# Reading a Minibinder's Interface with a RelE/ParE Toxin

Our target was a type II toxin-antitoxin system RelE/ParE family toxin from Pseudomonadota: MRRYRVLRHPSVADDLADIAWLIADYAGREIALRKVDEIETVIQELGKVPHKGSLRSEIAHGLRAIPAAGKGVVCFTVDDEHQVVRIVAIGYAGSDWTRVTQNRT

Our starting design was a minibinder of 90 residues: MDIEKLKEALRRISMEDDPDDMREAIEELKKEAEEEKEKEEDSEEREFLAEVIPLLEGMIKYVDKDNISGAQVRLTNAAFEVYVYERQRQ

A model of the two together, with the target as the first chain:
């Protein structure tokens, strides 16, 4: 079975914690962690099906974006040569994820 | 324990894609947290470390089940608790 490695920019941990904080503030911890779980599921599935989402090269070369958890977006690139998916940023709701993504690419 | 050091350790753990490497990094952080908790005199900081250690143990359990998605969710919860603690101190 061919599977891509899923690697993450170090700031993705902060993105997810910020998202959890945001959701917990209006909907509580249980809902926040459920939404994070939905996002994590999308992230890990990219290892199996890496060429999903919309190509958004206008934001950064080779960047792809896929919706997650309703209001979330997972921003990533695919390196077919090394069979790696690189998670660049996670956005949620009205966050400025395009600018954040550009700063990390 | 330095909050910025804890945040950086969690970031490093989140970047590990190999389960054995991820597990080792979590164990190292847990050991450090346990040592810091035993010598910490400030009751709020000691209680915070006591809350973090079970979260790290939870991450290890998911890694041992070969459930990396679950481990990452537990890591996000740990990072969230660090943010809560950090903001309460301000």
């Amino acid at each position: 079975m061919r599977r891509y490695r899923v690697l993450r920019h170090p700031s993705v941990a902060d993105d997810l914690a910020d998202i959890a904080w945001l959701i917990a503030d209006y909907a509580g911890r249980e809902i926040a962690l459920r939404k994070v779980d939905e996002i994590e599921t999308v992230i890990q599935e990219l290892g199996k099906v890496p060429h999903k989402g919309s190509l958004r090269s206008e934001i950064a070369h080779g960047l792809r974006a896929i919706p997650a958890a309703g209001k979330g977006v997972v921003c990533f690139t695919v390196d077919d040569e090394h069979q790696v998916v690189r998670i660049v940023a996670i956005g949620y709701a009205g966050s400025d994820w395009t600018r954040v993504t550009q700063n990390r690419t | 324990m330095d909050i910025e050091k804890l945040k950086e350790a969690l970031r490093r753990i989140s970047m590990e894609d190999d389960p054995d490497d991820m597990r080792e990094a979590i164990e190292e952080l847990k050991k450090e947290a346990e040592e810091e908790k035993e010598k910490e005199e400030d009751s709020e900081e000691r209680e915070f470390l006591a809350e973090v250690i079970p979260l790290l143990e939870g991450m290890i359990k998911y890694v041992d089940k070969d459930n990396i998605s679950g481990a990452q969710v537990r890591l996000t919860n740990a990072a969230f608790e660090v943010y809560v603690y950090e903001r309460q101190r301000q």

The site was mostly helical, with a strand running from target Arg5 to Arg8. The binder's fourth helix lay across target Leu16, Ala20, Trp21, Leu33 and Val36, with Arg29, Asp37 and Glu40 alongside. Its first helix met target Pro10 and Asp14, and the following loop reached the strand.

Every structure and outcome here was computed, and none was measured at the bench. Each variant was built on the best design so far, which we will call the reference.

## 1. S69K

We began in the binder's fourth helix, where Ser69 only grazed target Asp37, Glu40, Thr41 and Gln44. The computed result for S69K was tighter binding, and this variant became the reference.

Lysine formed a salt bridge with Asp37, hydrogen-bonded to Thr41, and lay against Glu40, Thr41 and Gln44. Its length probably helped by reaching a surface that serine could hardly use, though the gain need not have come from its charge.

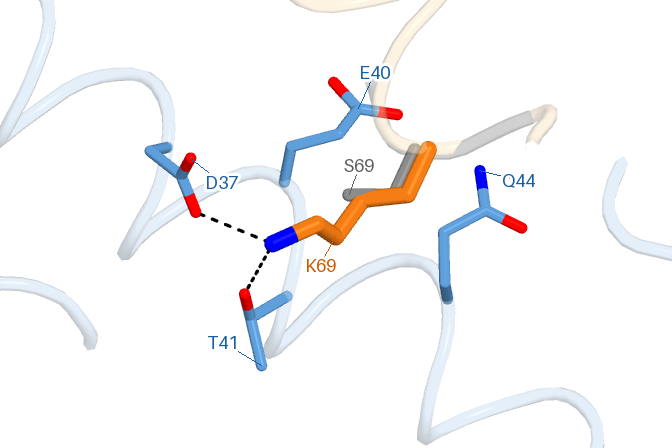
S69K is shown with the old side chain in gray, the new one in orange, and target Asp37, Glu40, Thr41 and Gln44 in blue. Only one of the repeated predictions is pictured each time, with dashes for its possible hydrogen bonds; the description keeps to bonds found in a majority of the models.

## 2. D17E and K69N

This pair replaced the new Lys69 along with binder Asp17, a loop residue that formed a salt bridge with target Arg5 and touched Leu7. In this binder, D17E with K69N was predicted to reduce binding sharply.

Glu17 kept both contacts. Asn69 hydrogen-bonded to target Asp37 and the Thr41 backbone and still touched Glu40, but lost the salt bridge and Gln44. Shorter reach at 69 or extra length at 17 could have been responsible.

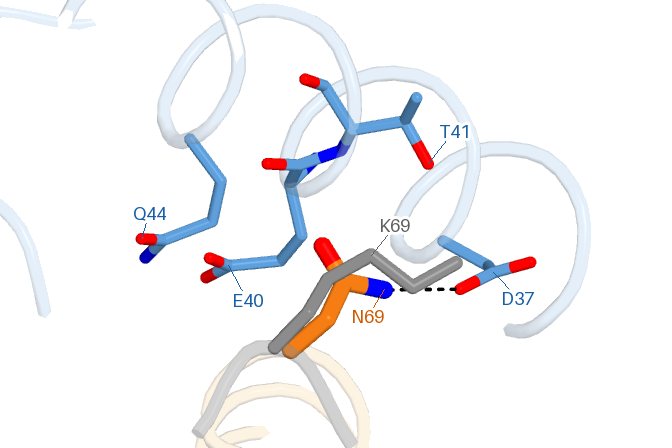
K69N is shown beside target Asp37, Glu40, Thr41 and Gln44.

## 3. R87K

Near the end of the fourth helix, binder Arg87 rested against target Trp21. The call for R87K was that predicted binding stayed flat, so the reference stood.

Lysine leaned on the same ring, suggesting that either long, positive side chain could cover it.

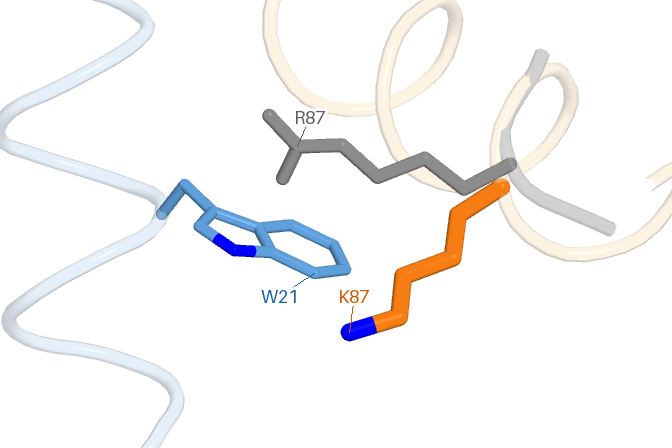
R87K is shown with target Trp21.

## 4. M15L

Over in the first helix, binder Met15 sat against target Pro10. If tested, M15L would be expected to come out level with the reference, and it was not kept.

Leucine held on to Pro10 and also reached target Arg8. Apparently one nonpolar side chain served as well as the other, and the added contact counted for little.

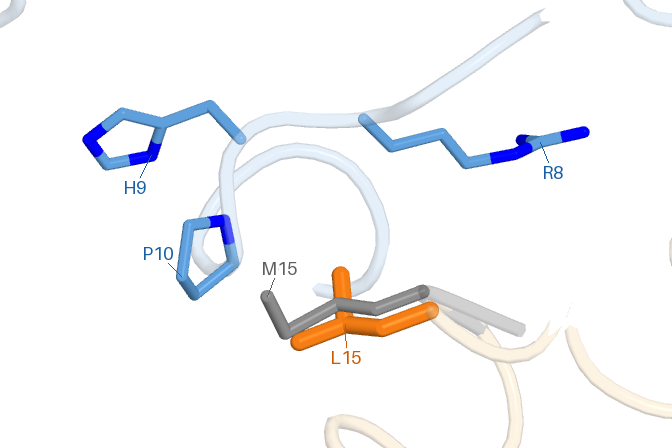
M15L is shown near target Arg8, His9 and Pro10.

## 5. F80E and R87E

Binder Phe80 nestled among target Ala20, Trp21, Ala24 and Arg29, while binder Arg87 also touched Trp21. The affinity prediction for F80E with R87E was a steep decline from the reference.

The binder could no longer be placed reliably. Trading an aromatic ring for a charge on a largely nonpolar patch was a plausible cause, although the charge reversal at 87 may have contributed.

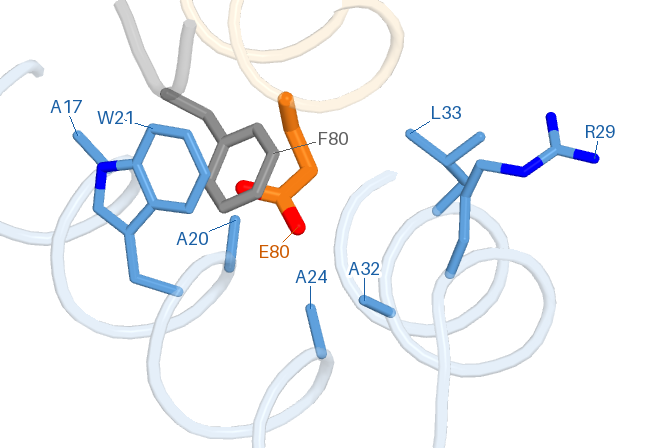
F80E is shown among target residues including Ala20, Trp21, Ala24 and Arg29.

## 6. L75K

Binder Leu75, in the fourth helix, made only glancing contact with target Ala13. Benchmarked against the reference, the L75K variant ranked far lower for predicted binding.

No dependable bound arrangement emerged, and so faint a contact did not explain that. Perhaps leucine supported the binder's own fold, in a place where a charge was hard to accommodate.

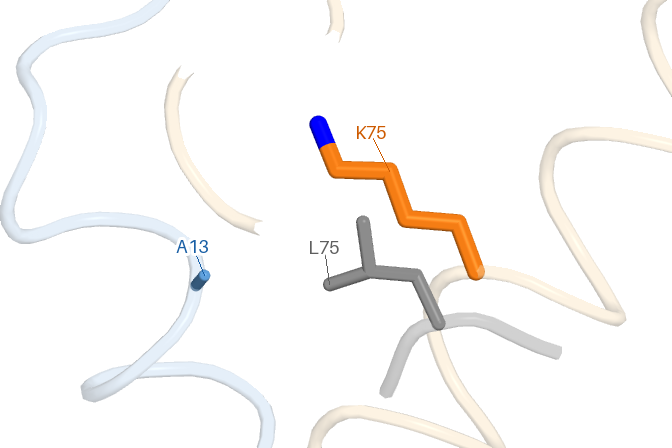
L75K is shown next to target Ala13.

## 7. D17K

Back in the loop, binder Asp17 paired with target Arg5 and rested on Leu7. For D17K, the computation gave much weaker binding.

Lysine kept Leu7 and made a backbone hydrogen bond to Arg5, but the salt bridge was gone. Farther away, binder Tyr83 lost the hydrogen bond and packing it had with target Asp18 in the reference. Putting like charges together probably cost an anchor and shifted the binder.

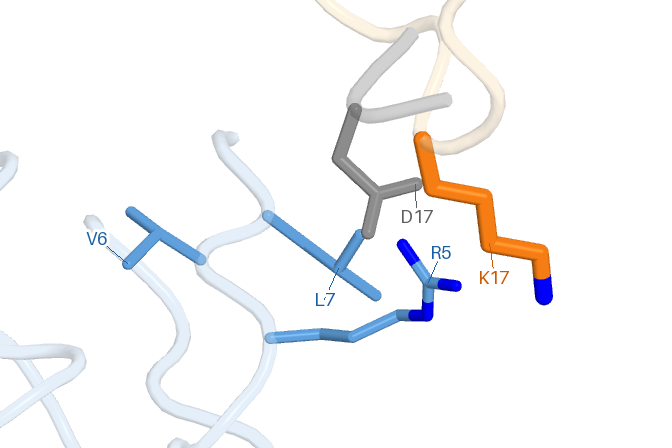
D17K is shown alongside target Arg5, Val6 and Leu7.

## 8. R11Y

From the first helix, binder Arg11 touched target Pro10 and Asp14, forming a salt bridge with the latter. In this binder, R11Y greatly reduced modelled binding.

The variant's position on the target was uncertain. Tyrosine could not supply a positive partner for Asp14, and its rigid ring may also have fitted poorly.

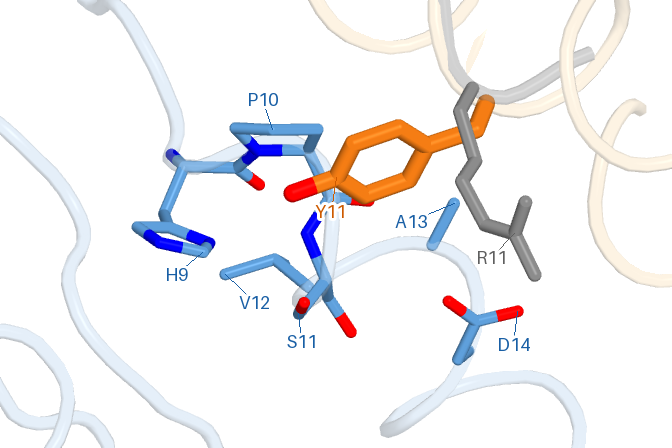
R11Y, laid onto the reference's pose, is shown with target residues His9 through Asp14.

## 9. R11G and S14G

Here two first-helix residues of the binder became glycine: Arg11, the partner of target Asp14, and Ser14, which brushed target Arg8 and Ala13. The call for the pair was that predicted binding went down.

Gly11 merely skimmed target Pro10 and Ala13, and Gly14 skimmed Arg8. The missing salt bridge was a likely cost, though two glycines could also have loosened the helix.

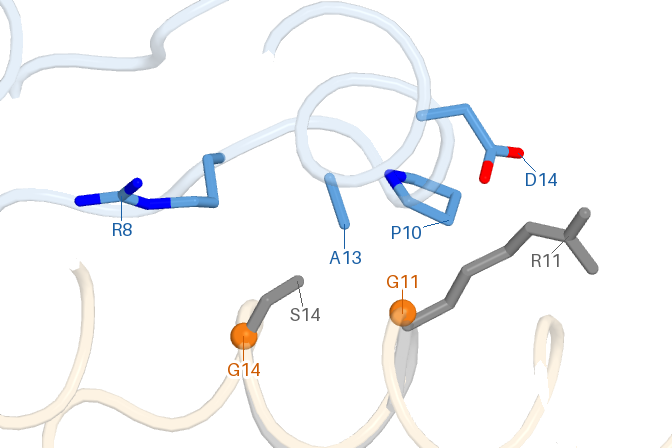
R11G and S14G are shown with target Arg8, Pro10, Ala13 and Asp14.

## 10. R11A and S14W

The same binder positions changed again, with alanine replacing the salt-bridging Arg11 and tryptophan the lightly engaged Ser14. If tested, this variant would be expected to finish far behind the reference.

Its contacts could not be assigned with confidence. Target Asp14 had again been denied its arginine, and the bulky tryptophan may have crowded the interface, but the two effects were not separated.

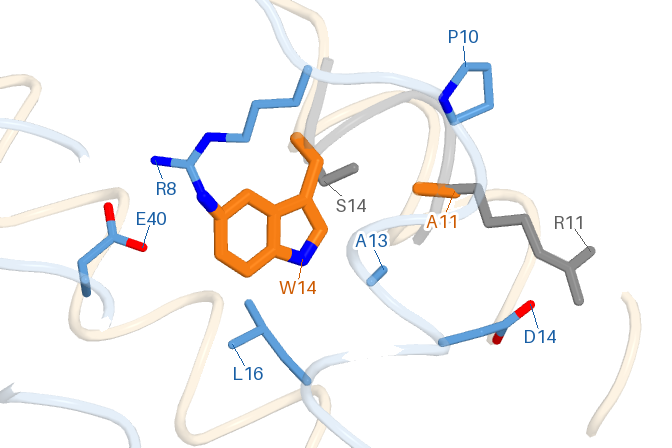
R11A and S14W are shown amid target residues including Arg8, Pro10, Ala13 and Asp14.

## 11. M15A

This substitution shortened binder Met15, the neighbor of target Pro10. The affinity prediction for M15A showed no real departure from the reference, so methionine stayed.

Even alanine still touched Pro10. Taken with the leucine result, that suggested a small nonpolar contact was enough here.

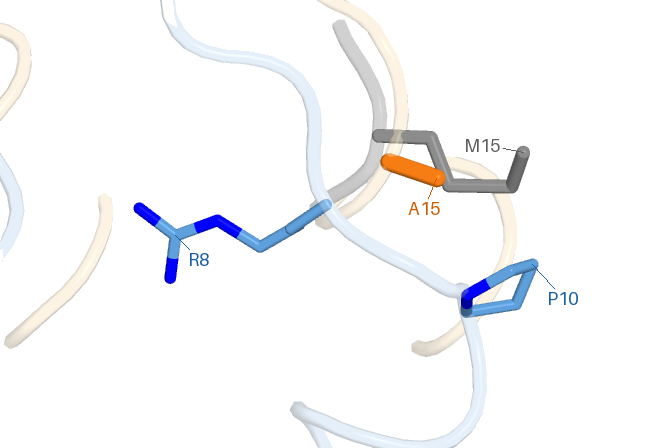
M15A is shown near target Arg8 and Pro10.

## 12. Q72V

Binder Gln72, in the fourth helix, lay against both Arg8 on the target's strand and Glu40 on a target helix. Benchmarked against the reference, Q72V ranked much lower for computed binding.

No trustworthy placement was found. Valine, being short, branched and nonpolar, probably could not span those two charged residues as glutamine had.

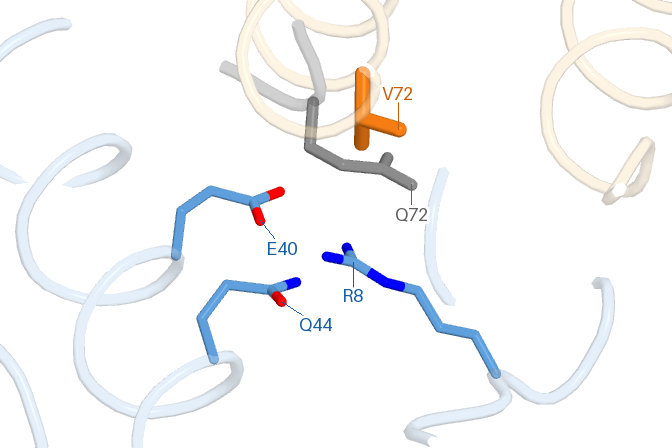
Q72V is shown with target Arg8, Glu40 and Gln44.

## 13. A79G

Farther along that helix, binder Ala79 just brushed target Ala17. Computed binding for A79G was essentially unaltered, and the reference was retained.

Glycine kept the same faint contact. The methyl group seemed to add little, and the helix apparently tolerated a glycine here.

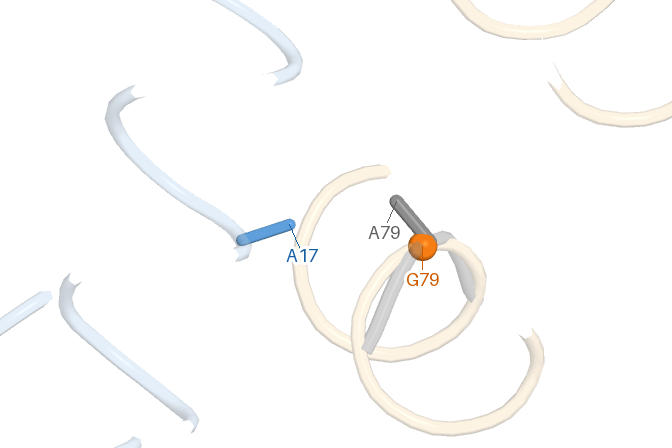
A79G is shown opposite target Ala17.

## 14. R74P

Binder Arg74, also in the fourth helix, scarcely reached target Leu33. In this binder, R74P was predicted to reduce binding severely.

The complex had no clear arrangement. Proline lacks the backbone hydrogen that a helix needs for bonding, so it probably distorted the helix carrying most of the interface.

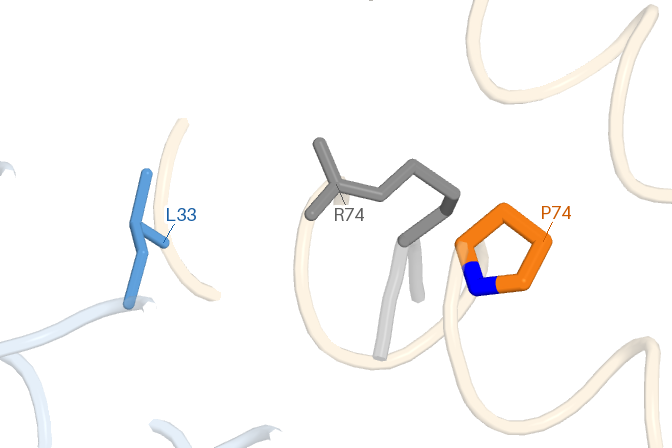
R74P is shown beside target Leu33.

## 15. L29A and Y83K

Binder Leu29, in the second helix, had no consistent contact with the target. Binder Tyr83, in the fourth, touched target Ala17, Asp18 and Trp21 and hydrogen-bonded to Asp18. The call for L29A with Y83K was that predicted binding went up, and both substitutions joined S69K in the reference.

Lys83 lay against Asp18 and Trp21 and formed a salt bridge with Asp18, while Ala29 still had no lasting contact. The new charge pair was the likelier explanation, but neither substitution was tried alone.

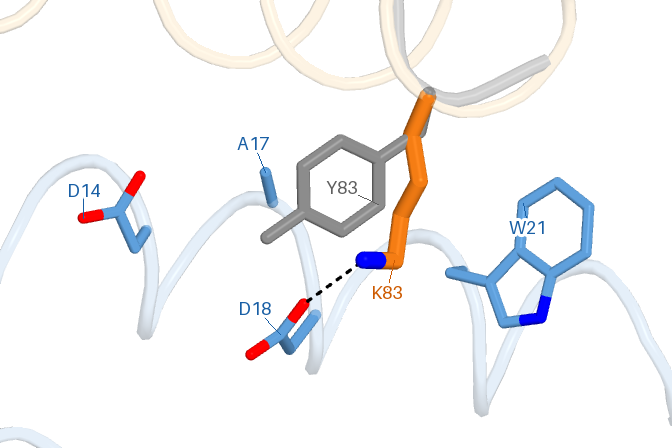
Y83K is shown with target Asp14, Ala17, Asp18 and Trp21.

## 16. K69E and R87K

Binder Lys69 paired with target Asp37, hydrogen-bonded to Thr41 and touched Glu40 and Gln44, while binder Arg87 rested on target Trp21. If tested, K69E with R87K would be expected to come out level with the reference, so neither was carried forward.

Glu69 lost Asp37 and Glu40, yet kept the hydrogen bond to Thr41 and its packing against Thr41 and Gln44. Lys87 stayed on Trp21. Since R87K alone had been neutral in the earlier reference, reach seemed to matter more than charge at position 69.

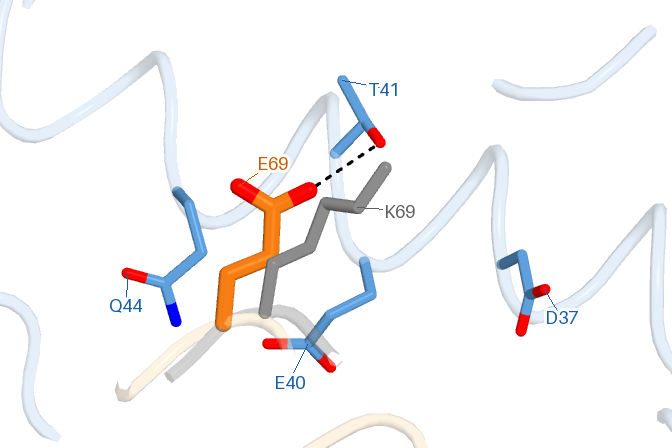
K69E is shown beside target Asp37, Glu40, Thr41 and Gln44.

## What the predictions favored

The best design carried L29A, S69K and Y83K. It ranked far above the start for predicted binding, and its interface was modelled with confidence.

Its sequence was: MDIEKLKEALRRISMEDDPDDMREAIEEAKKEAEEEKEKEEDSEEREFLAEVIPLLEGMIKYVDKDNIKGAQVRLTNAAFEVKVYERQRQ

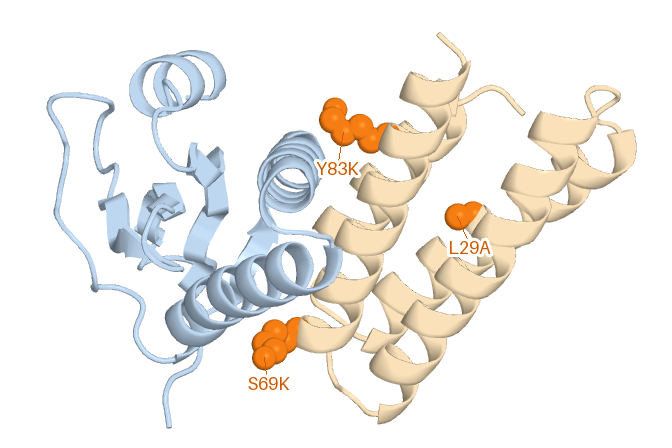
The whole final complex is shown with the target in pale blue, the binder in pale orange, and side chains that differ from the start as orange spheres.

So what did this target want? The predictions favored an intact fourth helix on the binder, with polar Gln72 spanning target Arg8 and Glu40, and probably aromatic Phe80 on the patch around target Trp21. Binder Val73, Thr76, Asn77, Glu81 and Val84 completed that face but were never varied. At position 69, the preference seemed to be for a long polar side chain reaching target Thr41 and Gln44.

They also favored matched charges: binder Arg11 with target Asp14, binder Asp17 with target Arg5, and probably binder Lys83 with target Asp18. Other binder positions were more forgiving, accepting methionine, leucine or alanine at 15, alanine or glycine at 79, and arginine or lysine at 87.

They argued against replacing binder Arg11, reversing the charge at 17, putting valine at 72, or combining either D17E with K69N or F80E with R87E. They also disfavored proline at 74 and lysine at 75, two positions that hardly met the target but probably helped hold the binder in shape.